An isoleucine lies midway along a helix of the target, a bacterial DUF86 domain-containing protein, offering a greasy side chain among glutamates, lysines and glutamine. This helix, a second one and their adjoining loops form the site for an 84-residue minibinder.

Target sequence: MPDLEIIEKRIASFIEDLQNLKKYQNVTAEDIKKDKDILWILERGIYLLIQNLLDMLAHIVSADFNEKWDSYSDINEILVKHSMITEEDKMVLNQMAGFRNRLSHEYLSLDTNVLINIINNRLTDFSKFLLIIKNYCNL

Starting binder: SKEEKEAREVIKELKALVKETKAKVKELRAQGIEPTPDPMKKSEEEAFKLAKKAKKVFKKLKNKKLVKEILSLMIDLIEAAIGI

The predicted pose of the binder on its target:
């Protein structure tokens, strides 16, 4: 079993961050142009959401599936192998991991339209994975 | 205890806000209005404040039953606001 105390605390932080980001739904490129602080909030908030999600999933894989892994892509493959997520879910998680890496290393070349799209159209992906984790951990 | 009293107050507030949020979303959709931040502004401000309060109480709380109830309600709140 994963350490439920760790998962519970991470879920609480995840929900707080998701609620904070929800306030920026319908953000436009013009909004960001007028207030650059919004850009920092979105970048940091999305980074933390993805990091927290992937770390919760990595913890589950390490605790319950006893398989070696070196990357988040490995984690996501193992999750499919054990039927916790679908192939489609894996594709979304791999996209998240790639985007998190871009936020860490390449943010100067980052297209703000990608951030806008995530905030406006992709927050349900995060809530879906939260529900998957909740159900797996029987919370 | 003081922590458990705070937790039960937060639980009461979470339950009320989940119900209010679901009702507001249903009302907006019946009018053909998407529950985006502008029409949901009050609900989202309350949800953010309550999520911060719940997280603070959650981290101090030793009673596992109340911890699980708070967490379940926090998840219900985000599902009501965002959907799945």
């Amino acid at each position: 079993m994963p350490d439920l105390e760790i998962i519970e605390k991470r879920i609480a932080s995840f929900i707080e961050d998701l609620q904070n980001l929800k306030k920026y739904q319908n953000v436009t490129a013009e909004d960001i142009k007028k207030d650059k602080d919004i850009l920092w909030i979105l970048e940091r908030g999305i980074y933390l959401l993805i990091q927290n999600l992937l770390d919760m999933l990595a913890h589950i894989v390490s605790a319950d599936f006893n398989e070696k892994w070196d990357s988040y892509s490995d984690i996501n493959e193992i999750l499919v192998k054990h039927s916790m997520i679908t192939e489609e879910d894996k594709m979304v998680l791999n996209q998240m991991a790639g985007f998190r890496n871009r936020l860490s290393h390449e943010y100067l070349s980052l297209d703000t339209n990608v951030l806008i799209n995530i905030i406006n159209n992709r927050l349900t992906d995060f809530s879906k994975f939260l529900l998957i984790i909740k159900n797996y951990c029987n919370l | 205890s003081k922590e458990e009293k705070e937790a039960r107050e937060v639980i009461k507030e979470l339950k009320a806000l989940v119900k209010e949020t679901k009702a507001k979303v249903k009302e907006l959709r019946a009018q053909g209005i998407e529950p985006t931040p502008d029409p949901m502004k009050k609900s989202e401000e309350e949800a953010f404040k309550l999520a911060k309060k719940a997280k603070k109480v959650f981290k101090k709380l030793k009673n596992k039953k109340l911890v699980k109830e708070i967490l379940s309600l926090m998840i219900d709140l985000i599902e009501a606001a965002i959907g799945i």

Every structure and binding outcome here is computed, and none is measured. Each mutant carries swaps in the binder and is compared with the incumbent, the best design so far.

Problem: What does p.Leu71Ile, in the binder's helix 3, do?

Solution: It is expected to enhance affinity greatly. Leu71 rests against target Glu8, Ile11 and Leu139, whereas isoleucine keeps only Glu8 and Ile11. Elsewhere, binder Asp76 gains a salt bridge to target Lys134, and the binder's Ala47 gains a backbone hydrogen bond with target Gln19. Branching nearer the backbone may let the helix settle better. This mutant becomes the incumbent.

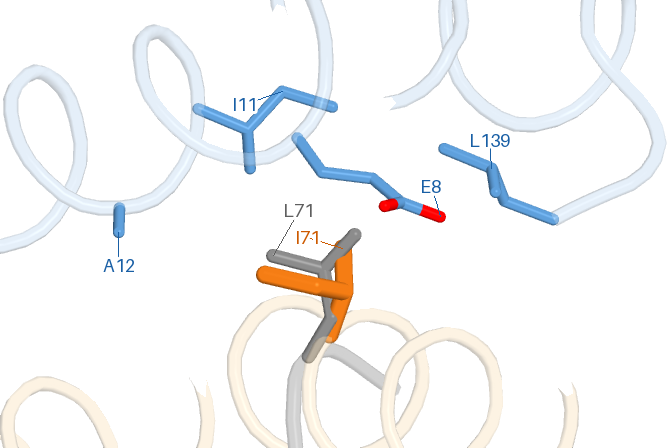
The p.Leu71Ile swap, old side chain gray and new orange, with target Glu8, Ile11, Ala12 and Leu139 in blue. Dashes in these pictures mark polar contacts in a single prediction; the text follows the consensus of the predictions, so the two can differ.

Problem: How do p.Ser72Asp and p.Glu79Phe fare together in helix 3?

Solution: The pair ranks far worse. Ser72 only grazes target Lys134 and Leu139, as Glu79 does target Leu131. The mutant cannot be placed reliably on the target, so contacts cannot show whether the added charge or the bulky ring is responsible.

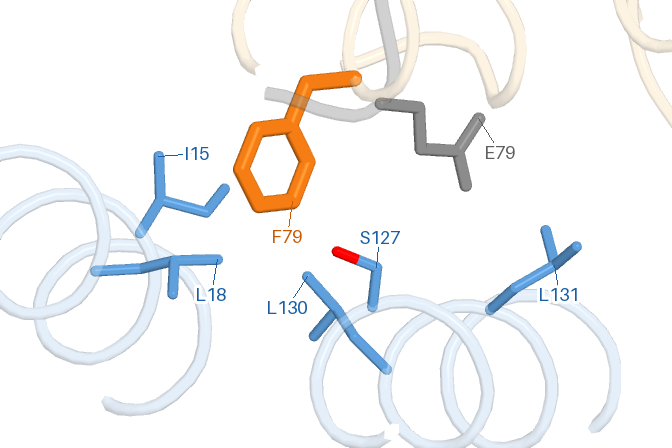
The p.Glu79Phe swap near target Ser127, Leu130 and Leu131.

Problem: What follows from p.Glu44Gln with p.Ala47Leu, both in helix 2?

Solution: The predicted effect is strongly negative. Neutral Gln44 still touches target Lys22 but loses the salt bridge. Leu47 reaches target Ile15 and Gln19, without alanine's backbone hydrogen bond to the latter. The binder's Asp76 also loses its salt bridge. Lost charge pairing or crowding could each account for the result.

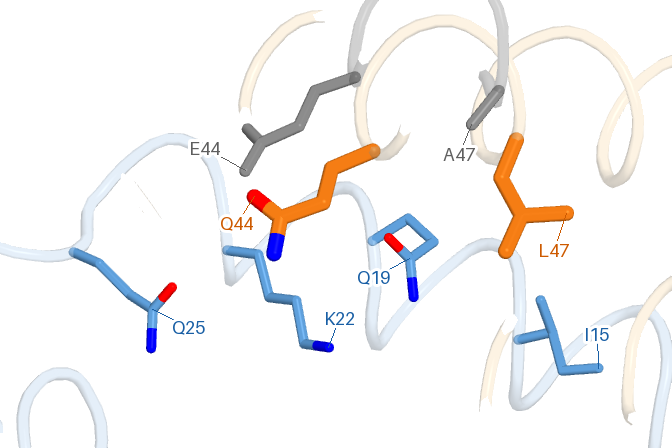
The p.Glu44Gln and p.Ala47Leu swaps with target Ile15, Gln19 and Lys22.

Problem: How does helix 3 respond to p.Ile78Val plus p.Glu79Pro?

Solution: Computed binding goes down. Ile78 spans target Ile15, Leu18 and Gln19, while the shorter valine meets Ile15 and Leu130. Pro79 makes no lasting contact and, lacking a backbone amide hydrogen, may disturb the helix. This mutant does not separate the two effects.

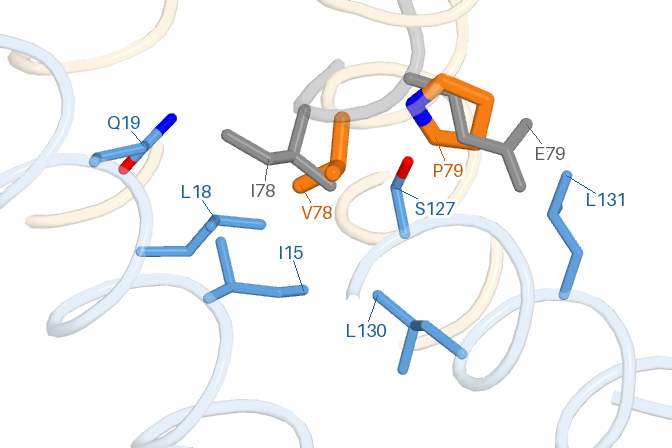
The p.Ile78Val and p.Glu79Pro swaps with target Ile15, Leu18, Gln19 and Leu130.

Problem: What happens when p.Ala47Glu in helix 2 joins p.Ile82Phe at the end of helix 3?

Solution: The combination is predicted to be very harmful. Glu47 merely brushes target Gln19, and the backbone hydrogen bond is gone. Phe82 retains target Leu18, Lys22 and Thr124 but trades Ser127 for Leu123, while binder Glu44 stops packing against target Lys22. Either larger side chain might unsettle the fit.

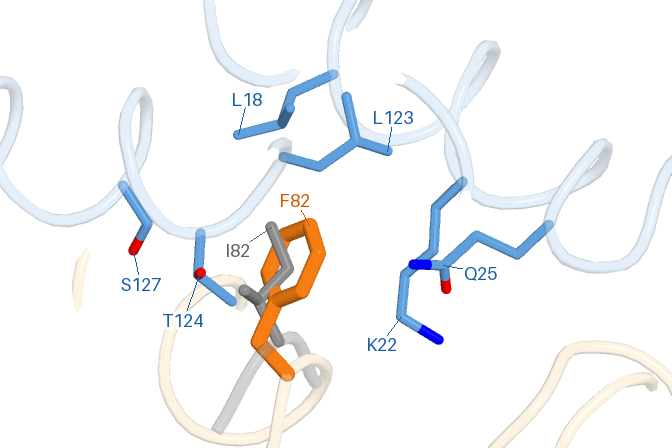
The p.Ile82Phe swap among target Leu18, Lys22, Leu123 and Thr124.

Problem: What comes of p.Ile71Val in helix 3?

Solution: It ranks better and is carried forward. Valine touches the same target residues as isoleucine, Glu8 and Ile11, so the contacts do not explain the gain. Possibly this spot suits a compact side chain that keeps the early branch with one carbon fewer.

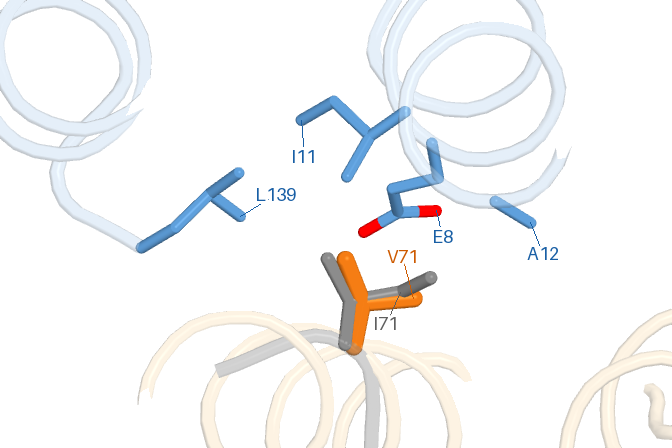
The p.Ile71Val swap beside target Glu8, Ile11, Ala12 and Leu139.

Problem: One helical turn earlier, what is the effect of p.Val67Ile?

Solution: Computed binding goes down sharply. Valine hardly reaches target Glu8, whereas isoleucine presses against it. Meanwhile, binder Ala47 loses its hydrogen bond to target Gln19, and binder Lys55 leaves target Ala12. Extra nonpolar bulk against an acidic residue may shift the binder, so a closer contact need not be a useful one.

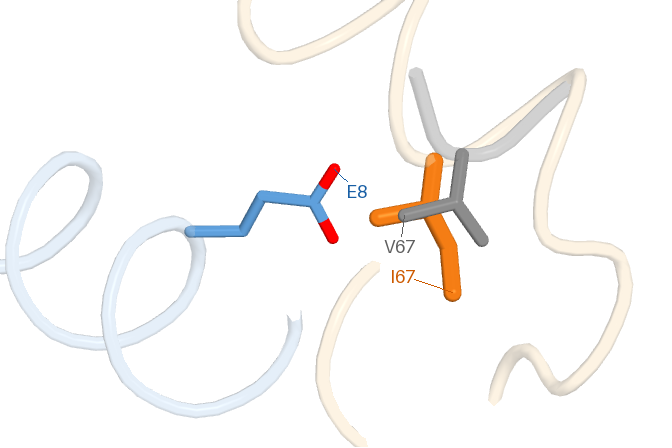
The p.Val67Ile swap next to target Glu8.

Problem: Where does p.Glu79Leu, in helix 3, rank by itself?

Solution: It is predicted to be harmless, with no clear gain, and the incumbent stays. In the incumbent, Glu79 lies against target Ser127 and Leu131, and leucine does the same. A nonpolar partner should suit Leu131, but losses elsewhere, including binder Ile82's contact with target Leu18, may offset that.

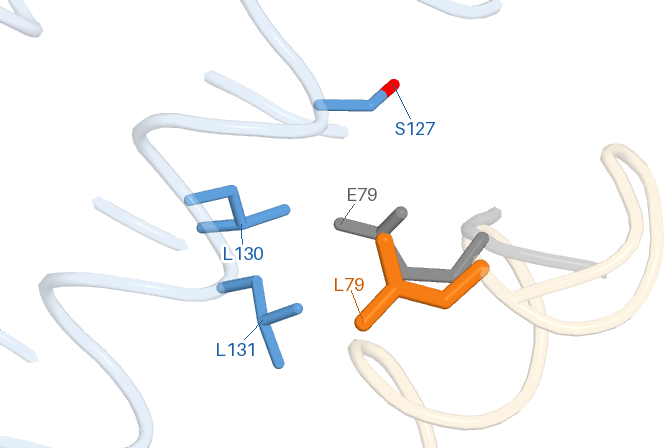
The p.Glu79Leu swap with target Ser127, Leu130 and Leu131.

Problem: What do p.Val71Ile and p.Ile82Gln do together in helix 3?

Solution: They are expected to reduce affinity greatly. Ile71 adds target Ala12 to its contacts, though isoleucine has already ranked below valine here. Gln82 gives up isoleucine's packing against target Leu18, Lys22 and Thr124 for a hydrogen bond to Ser127. That is plausibly a poor exchange for nonpolar burial, but its share of the loss is not isolated.

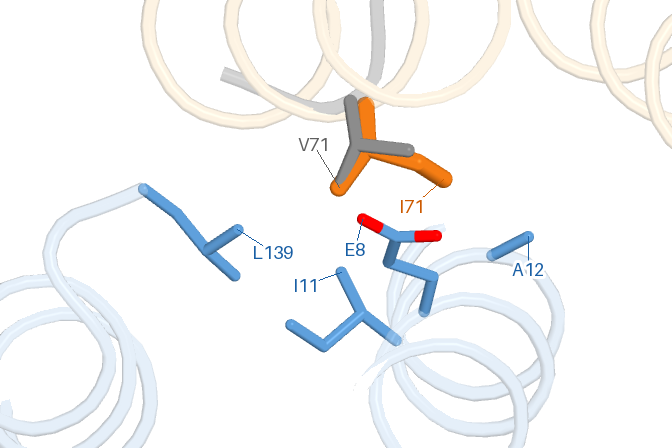
The p.Val71Ile swap near target Glu8, Ile11 and Ala12.

Problem: How does p.Ile78Val fare as the only swap?

Solution: The predicted effect is negative. Valine holds on to target Ile15 but loses Leu18 and Gln19, and the backbone hydrogen bond between binder Ala47 and target Gln19 disappears. In this incumbent, isoleucine's extra carbon seems to help fill the middle of the interface.

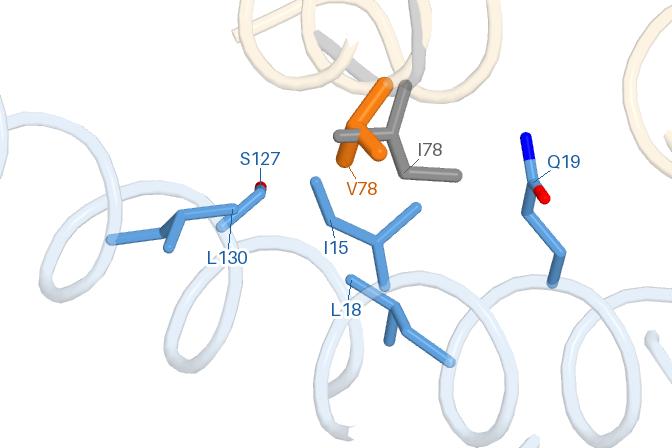
The p.Ile78Val swap facing target Ile15, Leu18 and Gln19.

Problem: What about p.Phe48Ser in helix 2 alongside p.Ile82Gln in helix 3?

Solution: This mutant ranks far worse. Phe48 covers target Gln19 and Asn20, while the small serine reaches only Gln19. Gln82 again exchanges its packing for a hydrogen bond to target Ser127. Both swaps remove nonpolar surface, a likely cost, although neither can be blamed alone.

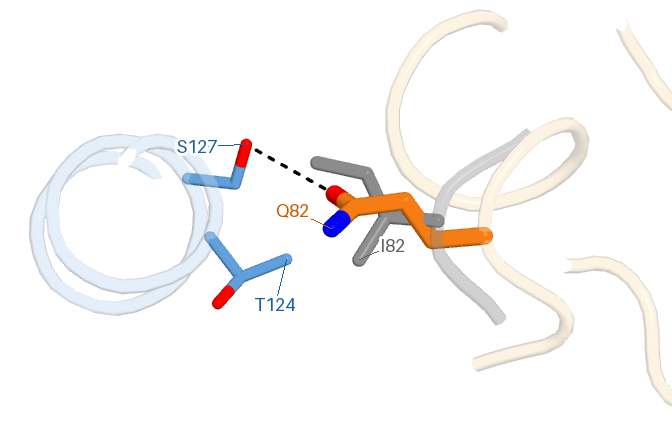
The p.Ile82Gln swap with target Thr124 and Ser127, the old binder superimposed on the new pose.

Problem: What results from pairing p.Ile75Leu with p.Glu79Asn in helix 3?

Solution: Computed binding goes down steeply. Ile75 nestles among target Ile11, Leu130 and Lys134, bridging the site's helices, and Glu79 meets target Ser127 and Leu131. No dependable placement emerges for the mutant. Altered branching at 75 or asparagine's weak helix preference might matter, but there are no new contacts to judge by.

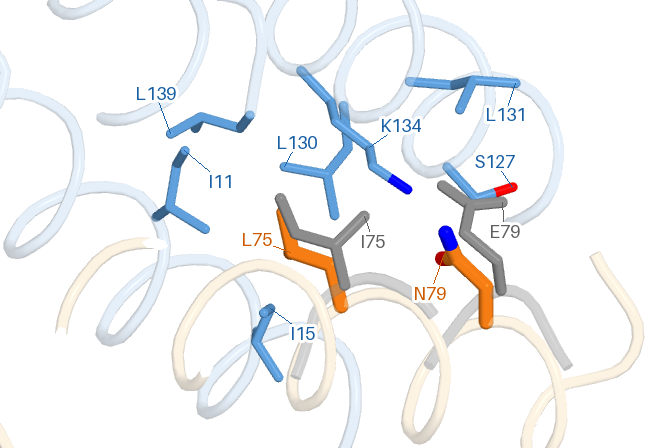
The p.Ile75Leu and p.Glu79Asn swaps, overlaid on the earlier design's pose, with target Ile11, Leu130, Leu131 and Lys134.

Problem: How do p.Ala51Leu in helix 2 and p.Val67Arg in helix 3 perform?

Solution: They are predicted to be helpful, and both enter the incumbent. Ala51 scarcely meets target Gln19, but leucine reaches it and the nonpolar Ile15. Arg67 only skims target Glu8 and Lys9. The backbone hydrogen bond to target Gln19 passes from binder Ala47 to Phe48. Leucine filling spare room is an attractive explanation, though neither swap is tested alone.

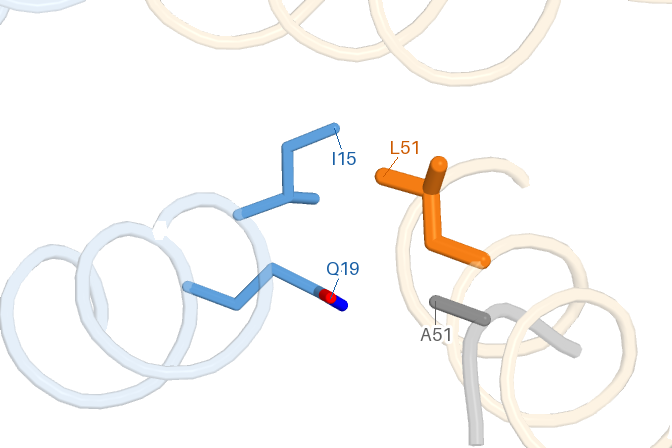
The p.Ala51Leu swap with target Ile15 and Gln19.

Problem: On this background, what do p.Ile78Val and p.Glu79Leu do in helix 3?

Solution: Computed binding goes up, and both are kept. Val78 retains target Ile15 and loses Leu18, while Leu79 touches target Ser127 as well as glutamate's partner, Leu131. Singly, on the previous incumbent, the valine ranks worse and the leucine about level. Perhaps binder Leu51, now also covering target Ile15, makes a smaller residue at 78 suitable, or perhaps the two swaps assist each other.

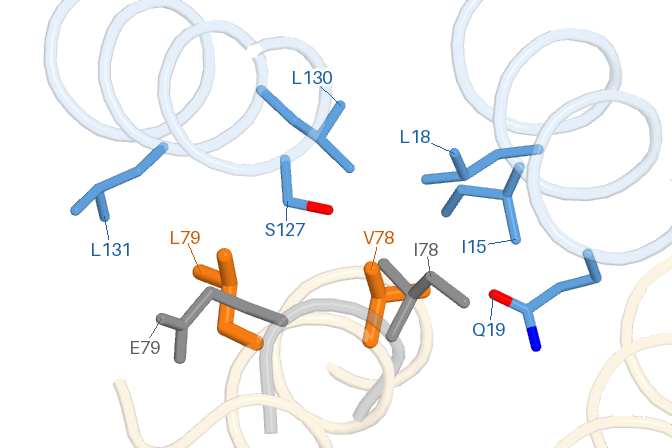
The p.Ile78Val and p.Glu79Leu swaps with target Ile15, Leu18, Ser127 and Leu131.

Problem: What is the effect of p.Pro37Ile, in the loop before helix 2, with p.Val78Leu in helix 3?

Solution: The pair is expected to reduce affinity. Position 37 still touches target Gln25, and 78 still touches target Ile15, so these contacts explain little. Binder Ser72 loses a hydrogen bond to target Lys134. A looser loop or leucine's different shape could be the cause.

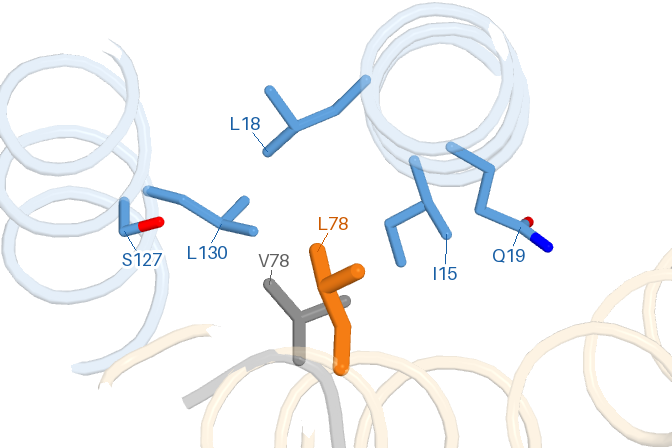
The p.Val78Leu swap beside target Ile15, Leu18 and Gln19.

Problem: What happens with p.Lys68Ala in helix 3?

Solution: The predicted effect is neutral, and the incumbent keeps its lysine. Lys68 hydrogen-bonds to the backbone of target Asn138 and leans on Leu139, whereas alanine only brushes target Glu8. These contacts at the rim apparently contribute little, perhaps because water competes for them.

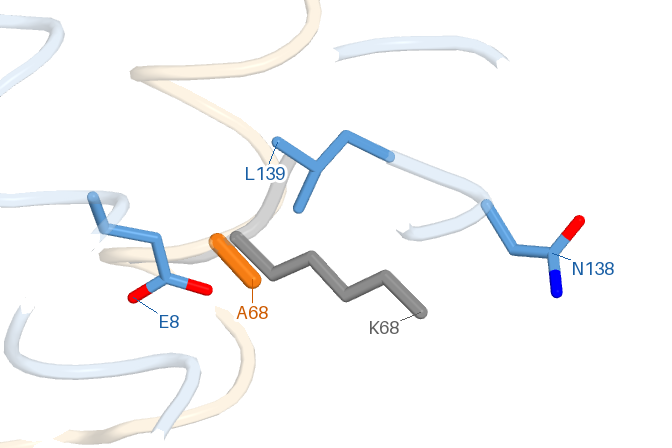
The p.Lys68Ala swap with target Glu8, Asn138 and Leu139.

Problem: How does the loop swap p.Pro37Leu fare with p.Lys55Met in helix 2?

Solution: The mutant ranks worse. Leu37 keeps proline's contact with target Gln25. Met55 preserves packing against target Ala12 and Glu16 but cannot form lysine's salt bridge to Glu16, which binder Lys59 takes over. That substitute may be poorer, or the loop may miss proline's rigidity.

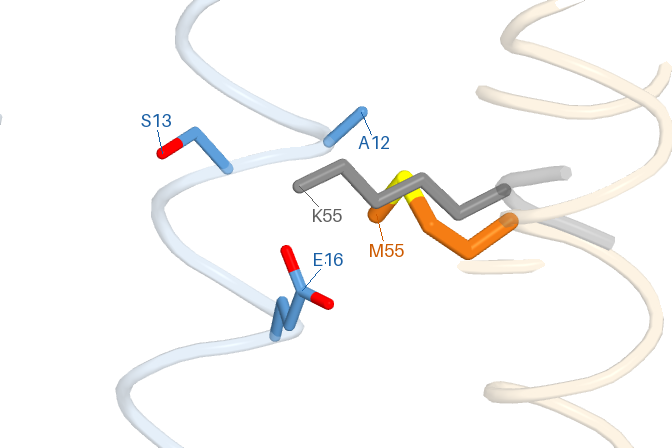
The p.Lys55Met swap near target Ala12, Ser13 and Glu16.

The best design overall carries p.Ala51Leu, p.Val67Arg, p.Leu71Val, p.Ile78Val and p.Glu79Leu. It ranks far better than the start, and its interface is predicted with confidence.

Final binder: SKEEKEAREVIKELKALVKETKAKVKELRAQGIEPTPDPMKKSEEEAFKLLKKAKKVFKKLKNKKLRKEIVSLMIDLVLAAIGI

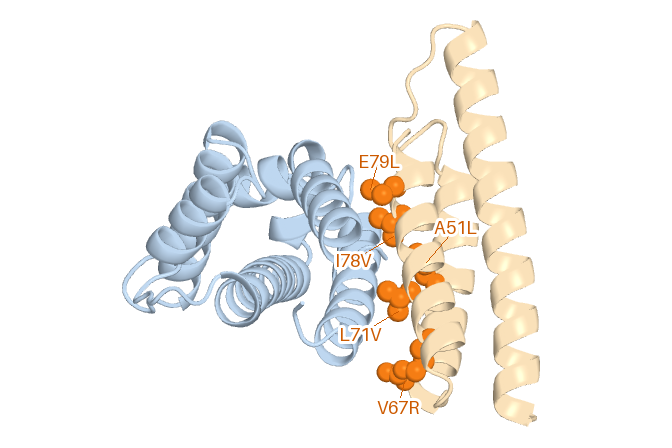
The final complex, target pale blue and binder pale orange, with side chains that differ from the start as orange spheres.

Against this target, the predictions favor a nonpolar core with carefully sized side chains. At binder position 71, facing target Glu8 and Ile11, valine outranks isoleucine, which far outranks leucine. Binder Ile75 spans target Ile11 and Leu130, and the binder's Leu51, Met74 and Val78 share target Ile15, although valine at 78 is favored only in the design that also has Leu51, Arg67 and Leu79. Binder Leu79 covers target Leu131, while Phe48 and Ile82 extend the binder's packing.

Around that core, the favored design pairs charges: binder Glu44 with target Lys22, binder Lys55 with target Glu16, binder Lys64 with target Glu5, and binder Asp76 with target Lys134. The binder's Lys68 appears dispensable. The predictions disfavor isoleucine at binder position 67. Less certainly, because the evidence comes from paired swaps, they also disfavor enlarging Ala47, putting a polar or aromatic residue at 82, replacing Pro37 or Ile75, shrinking Phe48, placing proline in helix 3, and removing the charge at 44 or 55.